The target is a bacterial tellurite resistance protein of the TerB family, or possibly one domain of it. The site was a mostly helical surface with an adjoining loop, and the binder was a nanobody. All structures and binding effects described here were computed, and none was measured.

Target sequence: MNPLSNPLEGFSAEFYLATLSEVAHSDGLHPIEEELLRQQATSFGVNFDELPQVPHDLSQIPWATRVLVYRDALMLAYADHDVLSPQEVEYLGQLVNRMQLPDNVVSEIGTWVISYEKLLDGMMSLLEEPT

Starting nanobody: EVQLVESGGGLVQTGGSLRLSCTASGSINGSIGAGWYRQVPGTQYELVAGIIFGSVTHYEDSVKGRFTISRDNAKNTLYLQMNSLKPEDTGMYYCAGWVSEENRLSWGQGTQVTVSS

Structure prediction before any mutation:
Amino acid sequence: MNPLSNPLEGFSAEFYLATLSEVAHSDGLHPIEEELLRQQATSFGVNFDELPQVPHDLSQIPWATRVLVYRDALMLAYADHDVLSPQEVEYLGQLVNRMQLPDNVVSEIGTWVISYEKLLDGMMSLLEEPT
Amino acid sequence: EVQLVESGGGLVQTGGSLRLSCTASGSINGSIGAGWYRQVPGTQYELVAGIIFGSVTHYEDSVKGRFTISRDNAKNTLYLQMNSLKPEDTGMYYCAGWVSEENRLSWGQGTQVTVSS
């Protein structure tokens, strides 16, 4: 066994995509979000048009999967508007409850998302030739 | 049932300051989101200031540099410091915060802020 176990062990591509699809639909599906999700579905070999329904109780899903699903749901919601709408706050809060994620973990994921996006913005700026 | 109670509103002259408080009877979860909204008569609610991800603040453009949101976790209290007040800031101010126990965003009943010329 690899001593550095893959933290995505137990990751369900269908469940992951179904959850992100629910987040994207919480305040209307944007065409860019749909295209990104369809590309991910193709990459995973999953039929985007036949995604399963997301179960109400998500507390039995592996820990690493819950963390990563929440992280990516948050990234999708935050990146669209620079601010979370009340509808997005409500959806994400309900997702946290369904997954039974502790408050300190939720905060750490949020802080990580902000830091990650700042790092990406910095690299994207370097890829653009100065005018 | 968790209750949010605003206080600190009132009448103030242009250029004055007010500090709003929102005290919750239970924990407000700033990890998801908490903030202050206002409603000018005849308009929809608008976000004035918010805290998300536990510590990241956001401000509506017209209040940036004048208003400061903060939180005291020991007191379950959300604050809005309002400086350099303008007549346009007049309105009913509501706090809102995610309350995990109720699985919903909870709202206070509001406190009136009136800025006189």

Numbering is sequential along each chain and follows no antibody scheme.

## Round 1: Leu105

Changing leucine 105 to glycine was strongly disfavored by the calculation. This CDR3 leucine had rested on target Pro86, its backbone hydrogen-bonded to Glu90, and the variant could not be placed reliably. Glycine probably cost both packing and loop rigidity.

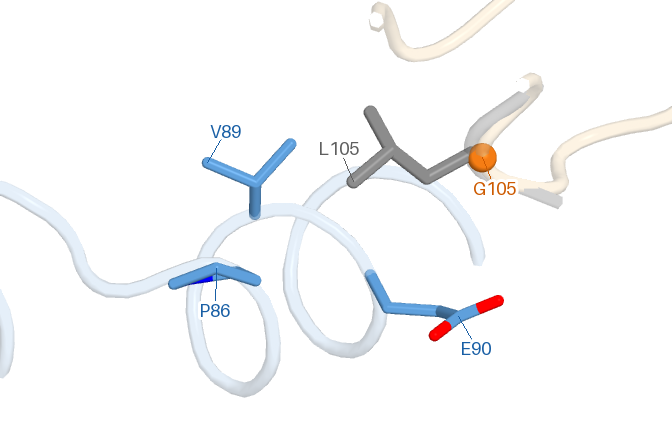
Leucine 105 to glycine, overlaid on the earlier pose, with the old side chain gray, the new residue orange and target Pro86, Val89 and Glu90 blue. These views use one predicted model apiece and draw its polar contacts as dashes; the discussion ignores those that don't recur across predictions.

## Round 2: Trp98

Tryptophan 98 to glycine had a large negative predicted effect. The CDR3 indole had lain across target Glu90, Gly93 and Gln94, and no convincing pose survived its removal. A helical glycine such as Gly93 leaves a shallow hollow, which plausibly needed a broad cover.

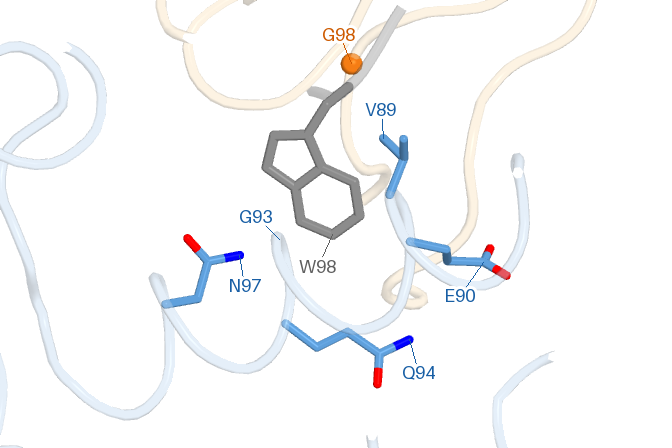
Tryptophan 98 to glycine, beside target Val89, Glu90, Gly93, Gln94 and Asn97.

## Round 3: Ser31 and Leu105

Serine 31 to alanine, with leucine 105 to glycine, was far inferior by the score. Ser31 in CDR1 had hydrogen-bonded to target Ser107 and the Asp103 backbone while touching Val106. The pose became uncertain, but Gly105 alone had already done that, so little could be read about alanine.

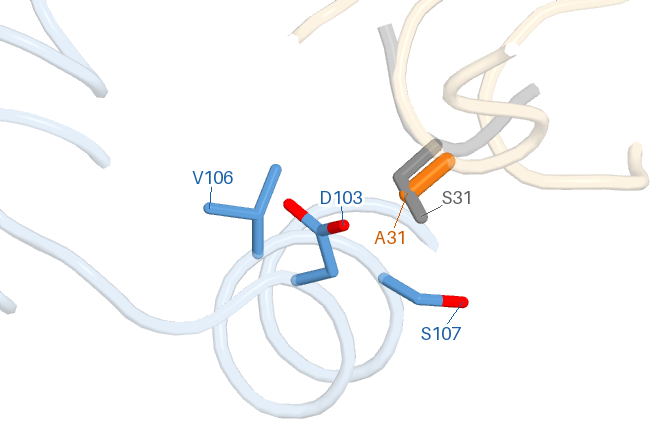
Serine 31 to alanine, beside target Asp103, Val106 and Ser107.

## Round 4: Ser31 and Leu105

The calculation strongly disfavored serine 31 to glutamine paired with leucine 105 to histidine. No dependable pose emerged. Glutamine may have been too long beside target Asp103, or histidine too polar against Pro86, and the two could not be separated.

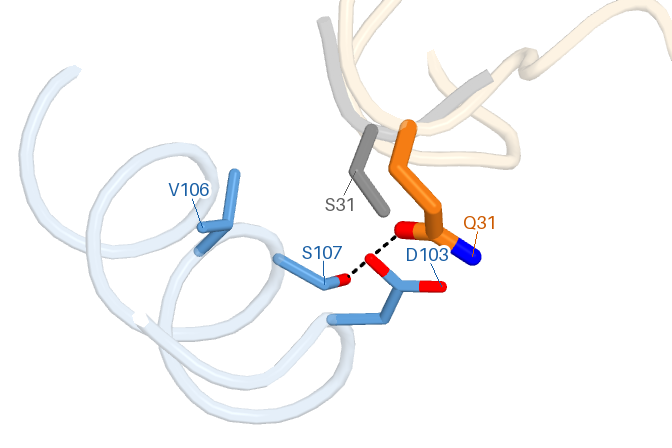
Serine 31 to glutamine, near target Asp103, Val106 and Ser107.

## Round 5: Ile32 and Ser100

Isoleucine 32 to threonine, with serine 100 to phenylalanine, had a strongly negative predicted effect. Ile32 had covered target Val89, Gly93 and Val96, whereas Ser100 had no lasting contact. A hydroxyl may have suited that nonpolar patch poorly, though with two edits and an unresolved pose the cause stayed open.

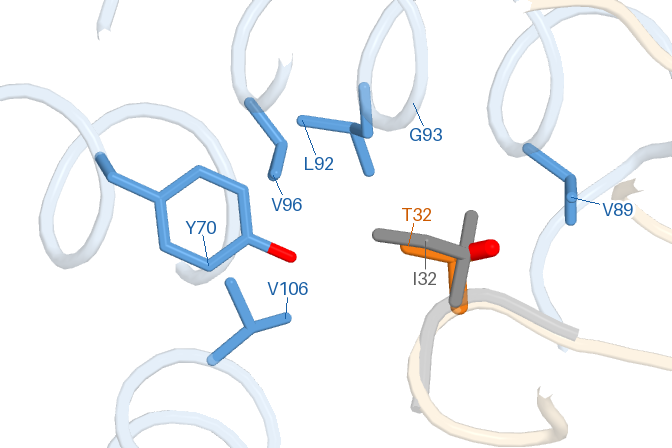
Isoleucine 32 to threonine, with target residues including Val89, Gly93 and Val96.

## Round 6: Ser31 and Asn103

Combining serine 31 to alanine with asparagine 103 to tyrosine was inferior by the score. Binder Asn103 had hydrogen-bonded to target Asn97, so both edits replaced polar partners of the target. The complex was too uncertain to assign blame, and the starting design remained the incumbent.

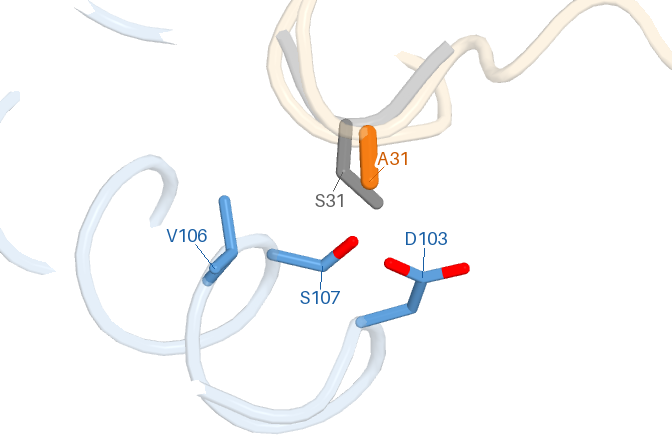
Serine 31 to alanine, near target Asp103, Val106 and Ser107.

## Round 7: Ser31 and Glu101

Serine 31 to alanine, with glutamate 101 to serine, was favored by the calculation, and both edits entered the incumbent. Ala31 gave up the serine's hydrogen bonds and sat against target Asp103 and Val106. Neither residue at 101 touched the target consistently. Binder Phe53 also lost target Tyr78, and Leu105 its backbone bond to Glu90. These contacts did not explain the gain, and neither edit could be credited alone.

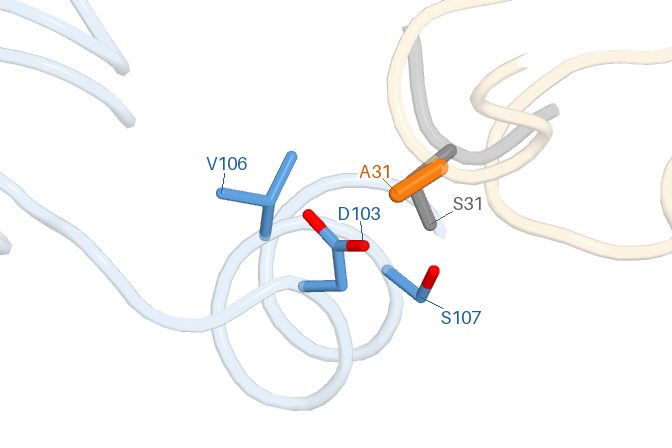
Serine 31 to alanine, with target Asp103, Val106 and Ser107.

## Round 8: Leu105

Leucine 105 to isoleucine was about level by the score and was not kept. Isoleucine reached target Val89 and Glu90 as well as Pro86, and binder Asn103 gained a backbone bond to target Gln94. Either aliphatic side chain apparently sufficed, and the extra contacts brought no predicted advantage.

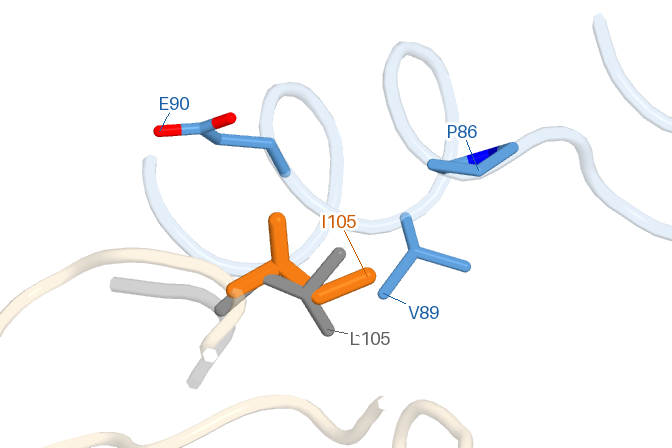
Leucine 105 to isoleucine, beside target Pro86, Val89 and Glu90.

## Round 9: Asn29

The predicted effect of asparagine 29 to methionine was negative. The amide had hydrogen-bonded to target Asp103, while methionine, which cannot donate to a carboxylate, found no stable partner. Nearby shifts, including binder Ile32 trading target Val96 for Val89, evidently did not compensate.

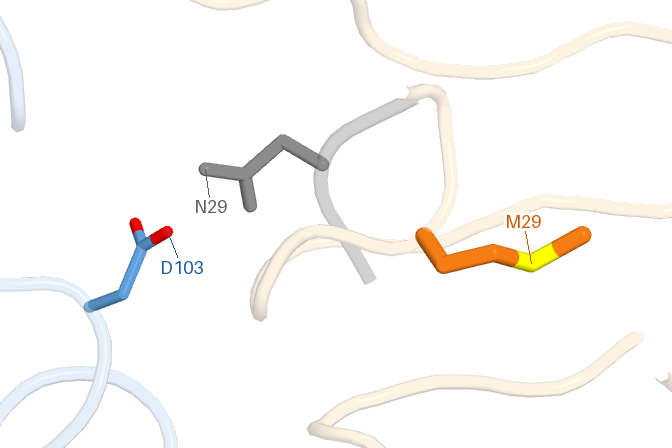
Asparagine 29 to methionine, near target Asp103.

## Round 10: Asn103

Asparagine 103 to leucine was disfavored by the calculation. Asparagine had touched target Gln94 and hydrogen-bonded to Asn97, whereas leucine merely leaned on Asn97. Binder Ser100 lost its backbone bond to Asn97 too, although Leu105 regained its bond to target Glu90. Similar size seemed no substitute for the amide.

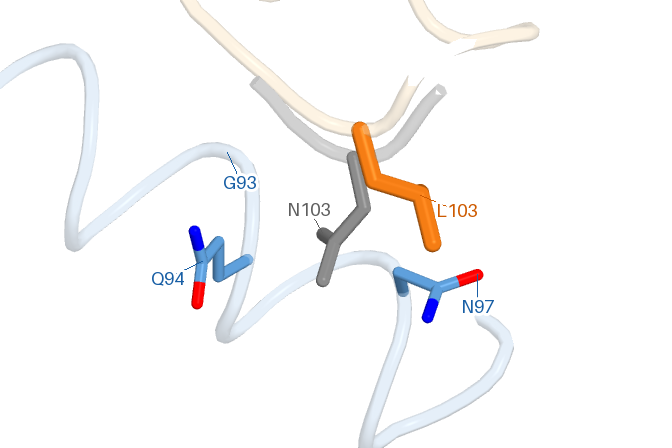
Asparagine 103 to leucine, beside target Gly93, Gln94 and Asn97.

## Round 11: Ala31 and Asn103

Alanine 31 to tyrosine, with asparagine 103 to glutamine, was far inferior by the score. The variant had no trustworthy pose. A ring may have crowded target Asp103 and Val106, or the longer amide may have fitted poorly against Gln94 and Asn97.

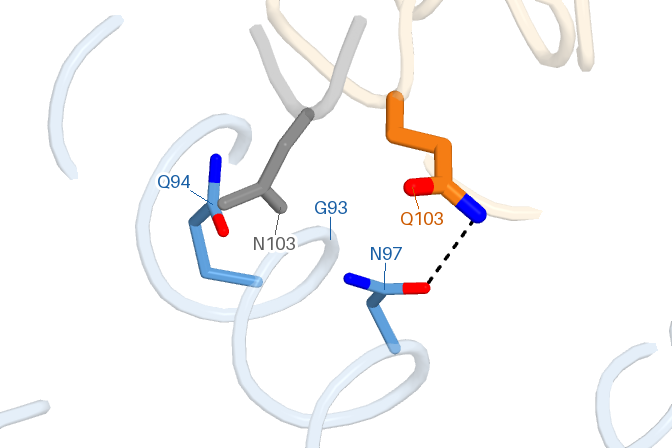
Asparagine 103 to glutamine, with target Gly93, Gln94 and Asn97.

## Round 12: Ala31

On its own, alanine 31 to glutamine had a negative predicted effect. Glutamine kept contact with target Asp103 but lost Val106, suggesting that a methyl group nestled where a long polar side chain could not.

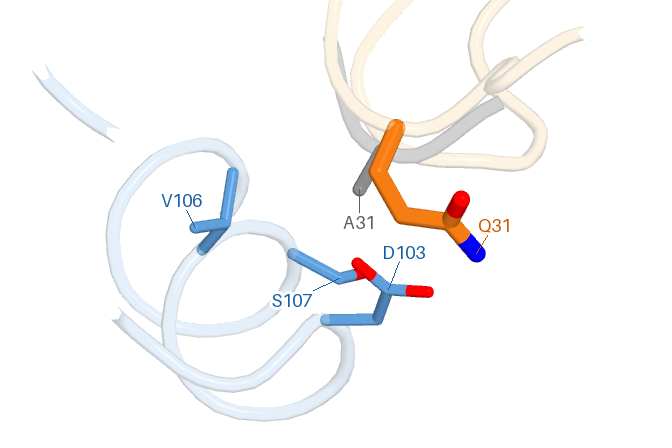
Alanine 31 to glutamine, beside target Asp103, Val106 and Ser107.

## Round 13: Trp98

Tryptophan 98 to tyrosine was superior by the score and joined the incumbent. Tyrosine preserved aromatic packing on target Glu90 and Gly93 and added hydrogen bonds to the backbone of Gly93 and Gln94, a likely source of the gain. The rest of CDR3 adjusted: Ser100 and Asn103 lost their bonds to target Asn97, while the backbones of Asn103 and Leu105 bonded to target Gln94 and Glu90, respectively.

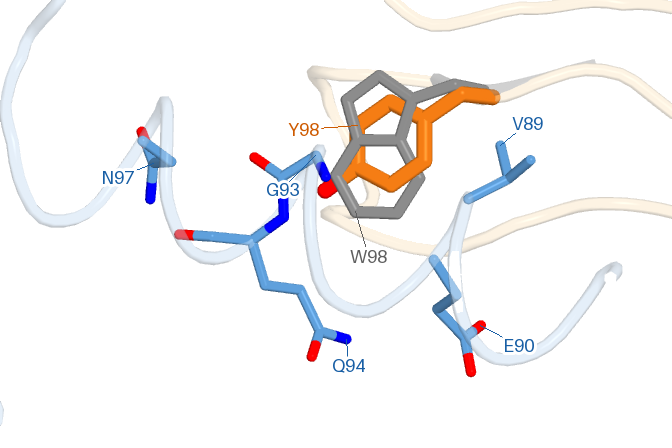
Tryptophan 98 to tyrosine, with target Val89, Glu90, Gly93, Gln94 and Asn97.

## Round 14: Tyr98

The calculation strongly disfavored tyrosine 98 to serine. The nanobody no longer docked convincingly. Serine kept a hydroxyl but presumably lacked the reach and surface to cover target Glu90 and Gly93. Like glycine earlier, it pointed to a need for the ring.

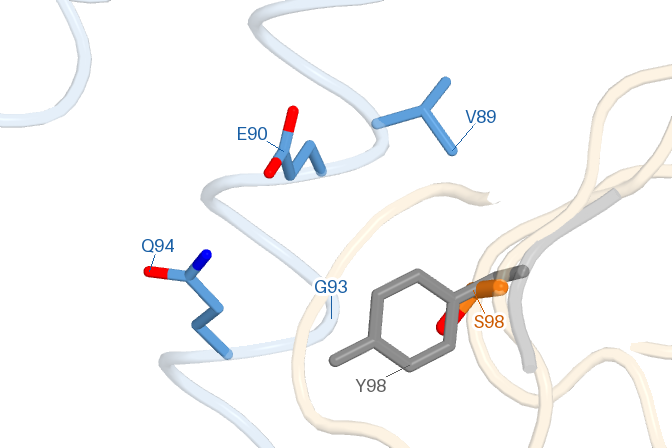
Tyrosine 98 to serine, near target Val89, Glu90, Gly93 and Gln94.

## Round 15: Gly54

Glycine 54 to serine had a positive predicted effect and was carried forward. This CDR2 glycine had only grazed target Ser107, and serine hydrogen-bonded to it. Binder Phe53 also settled against Ser107, and Ile52 against target Leu84, so the new bond may have seated the whole loop better.

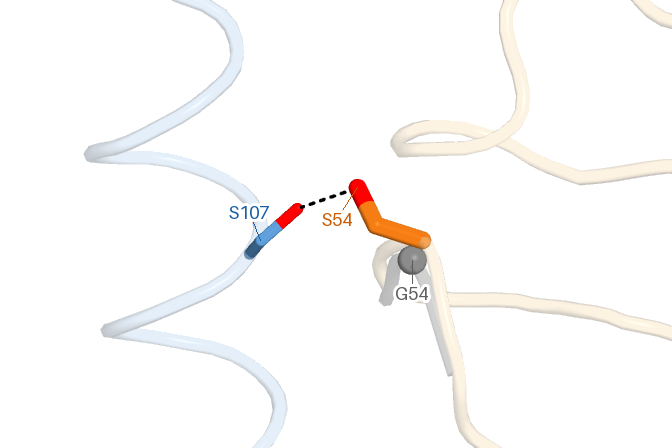
Glycine 54 to serine, beside target Ser107.

## Round 16: Phe53

Phenylalanine 53 to valine was inferior to the incumbent by the score. Phenylalanine had spanned target Leu74, Tyr78, Ser107, Gly110 and Ile114, with a backbone bond to Ser107. Valine retained only the packing on Ser107 and Gly110, apparently being too short to reach the hydrophobic side chains.

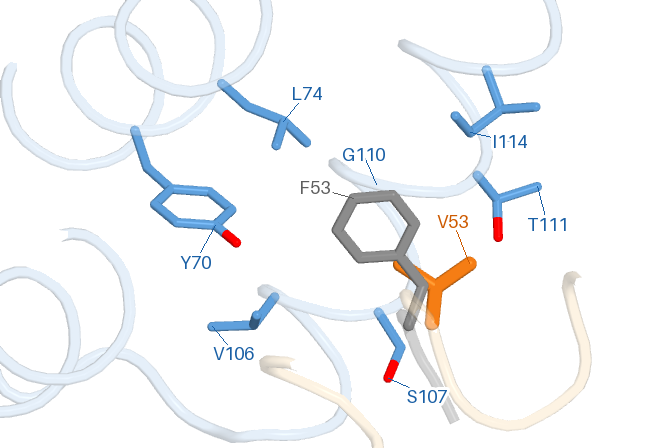
Phenylalanine 53 to valine, with target residues including Leu74, Ser107, Gly110 and Ile114.

## Round 17: Phe53

For phenylalanine 53 to leucine, the predicted effect was strongly negative. Leucine held target Leu74, Gly110 and Ile114 but lost Tyr78 and Ser107, while binder Ile52 and His58 picked up target Tyr78 and Asp82, respectively. As with valine, binder Ala31 lost target Asp103. Both results suggested a preference for the aromatic ring, but the contacts did not explain leucine's larger penalty.

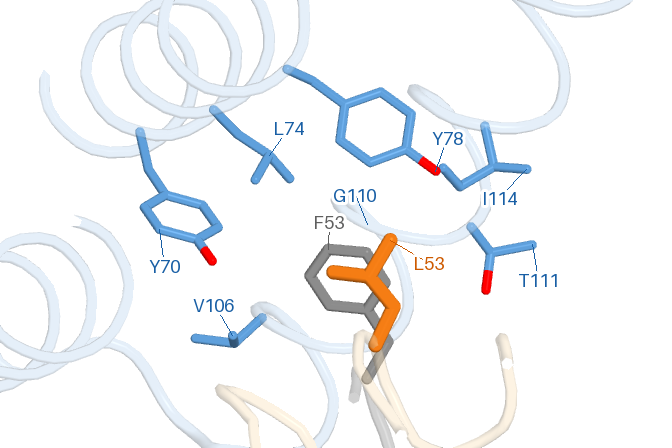
Phenylalanine 53 to leucine, with target residues including Leu74, Tyr78, Gly110 and Ile114.

## Round 18: Asn103

Asparagine 103 to threonine was heavily disfavored by the calculation. Asparagine had lain against target Gln94 and Asn97, its backbone bonded to Gln94, and the variant gave no reliable pose. Branching near the backbone may have disturbed this part of CDR3.

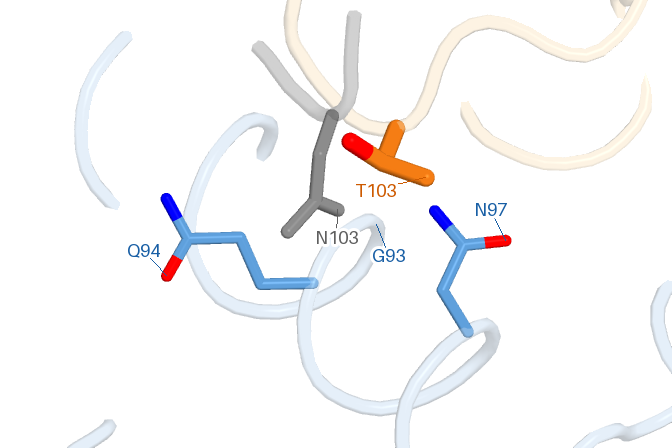
Asparagine 103 to threonine, near target Gly93, Gln94 and Asn97.

## The final design

The best design was the incumbent from round 15, far superior to the start by the score and with a confidently predicted interface. It carried serine 31 to alanine, glycine 54 to serine, tryptophan 98 to tyrosine and glutamate 101 to serine.

Final sequence: EVQLVESGGGLVQTGGSLRLSCTASGSINGAIGAGWYRQVPGTQYELVAGIIFSSVTHYEDSVKGRFTISRDNAKNTLYLQMNSLKPEDTGMYYCAGYVSSENRLSWGQGTQVTVSS

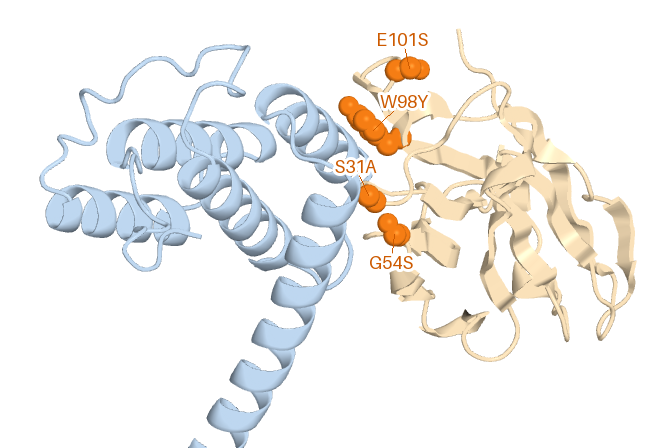
The final complex, with the target pale blue, the binder pale orange and the side chains that differ from the start as orange spheres.

## What the target wants

The predictions favored two aromatic anchors, each over a helical glycine: Phe53 across target Gly110 and its hydrophobic neighbors, and Tyr98 across target Gly93, where it also bonded to backbone. Around them, they favored compact polar residues, with Asn29 facing target Asp103, Ser54 facing Ser107, and Asn103 facing Gln94 and Asn97.

Binder position 105 accepted leucine or isoleucine against target Pro86, which framework Tyr37 and Trp107 also touched. Position 31 did best small, although alanine's gain was seen only alongside Ser101, and the case for a nonpolar Ile32 rested on a paired edit. The calculations argued against removing either ring, placing glycine at 105, lengthening residue 31, or replacing the interface asparagines with hydrophobic or branched residues.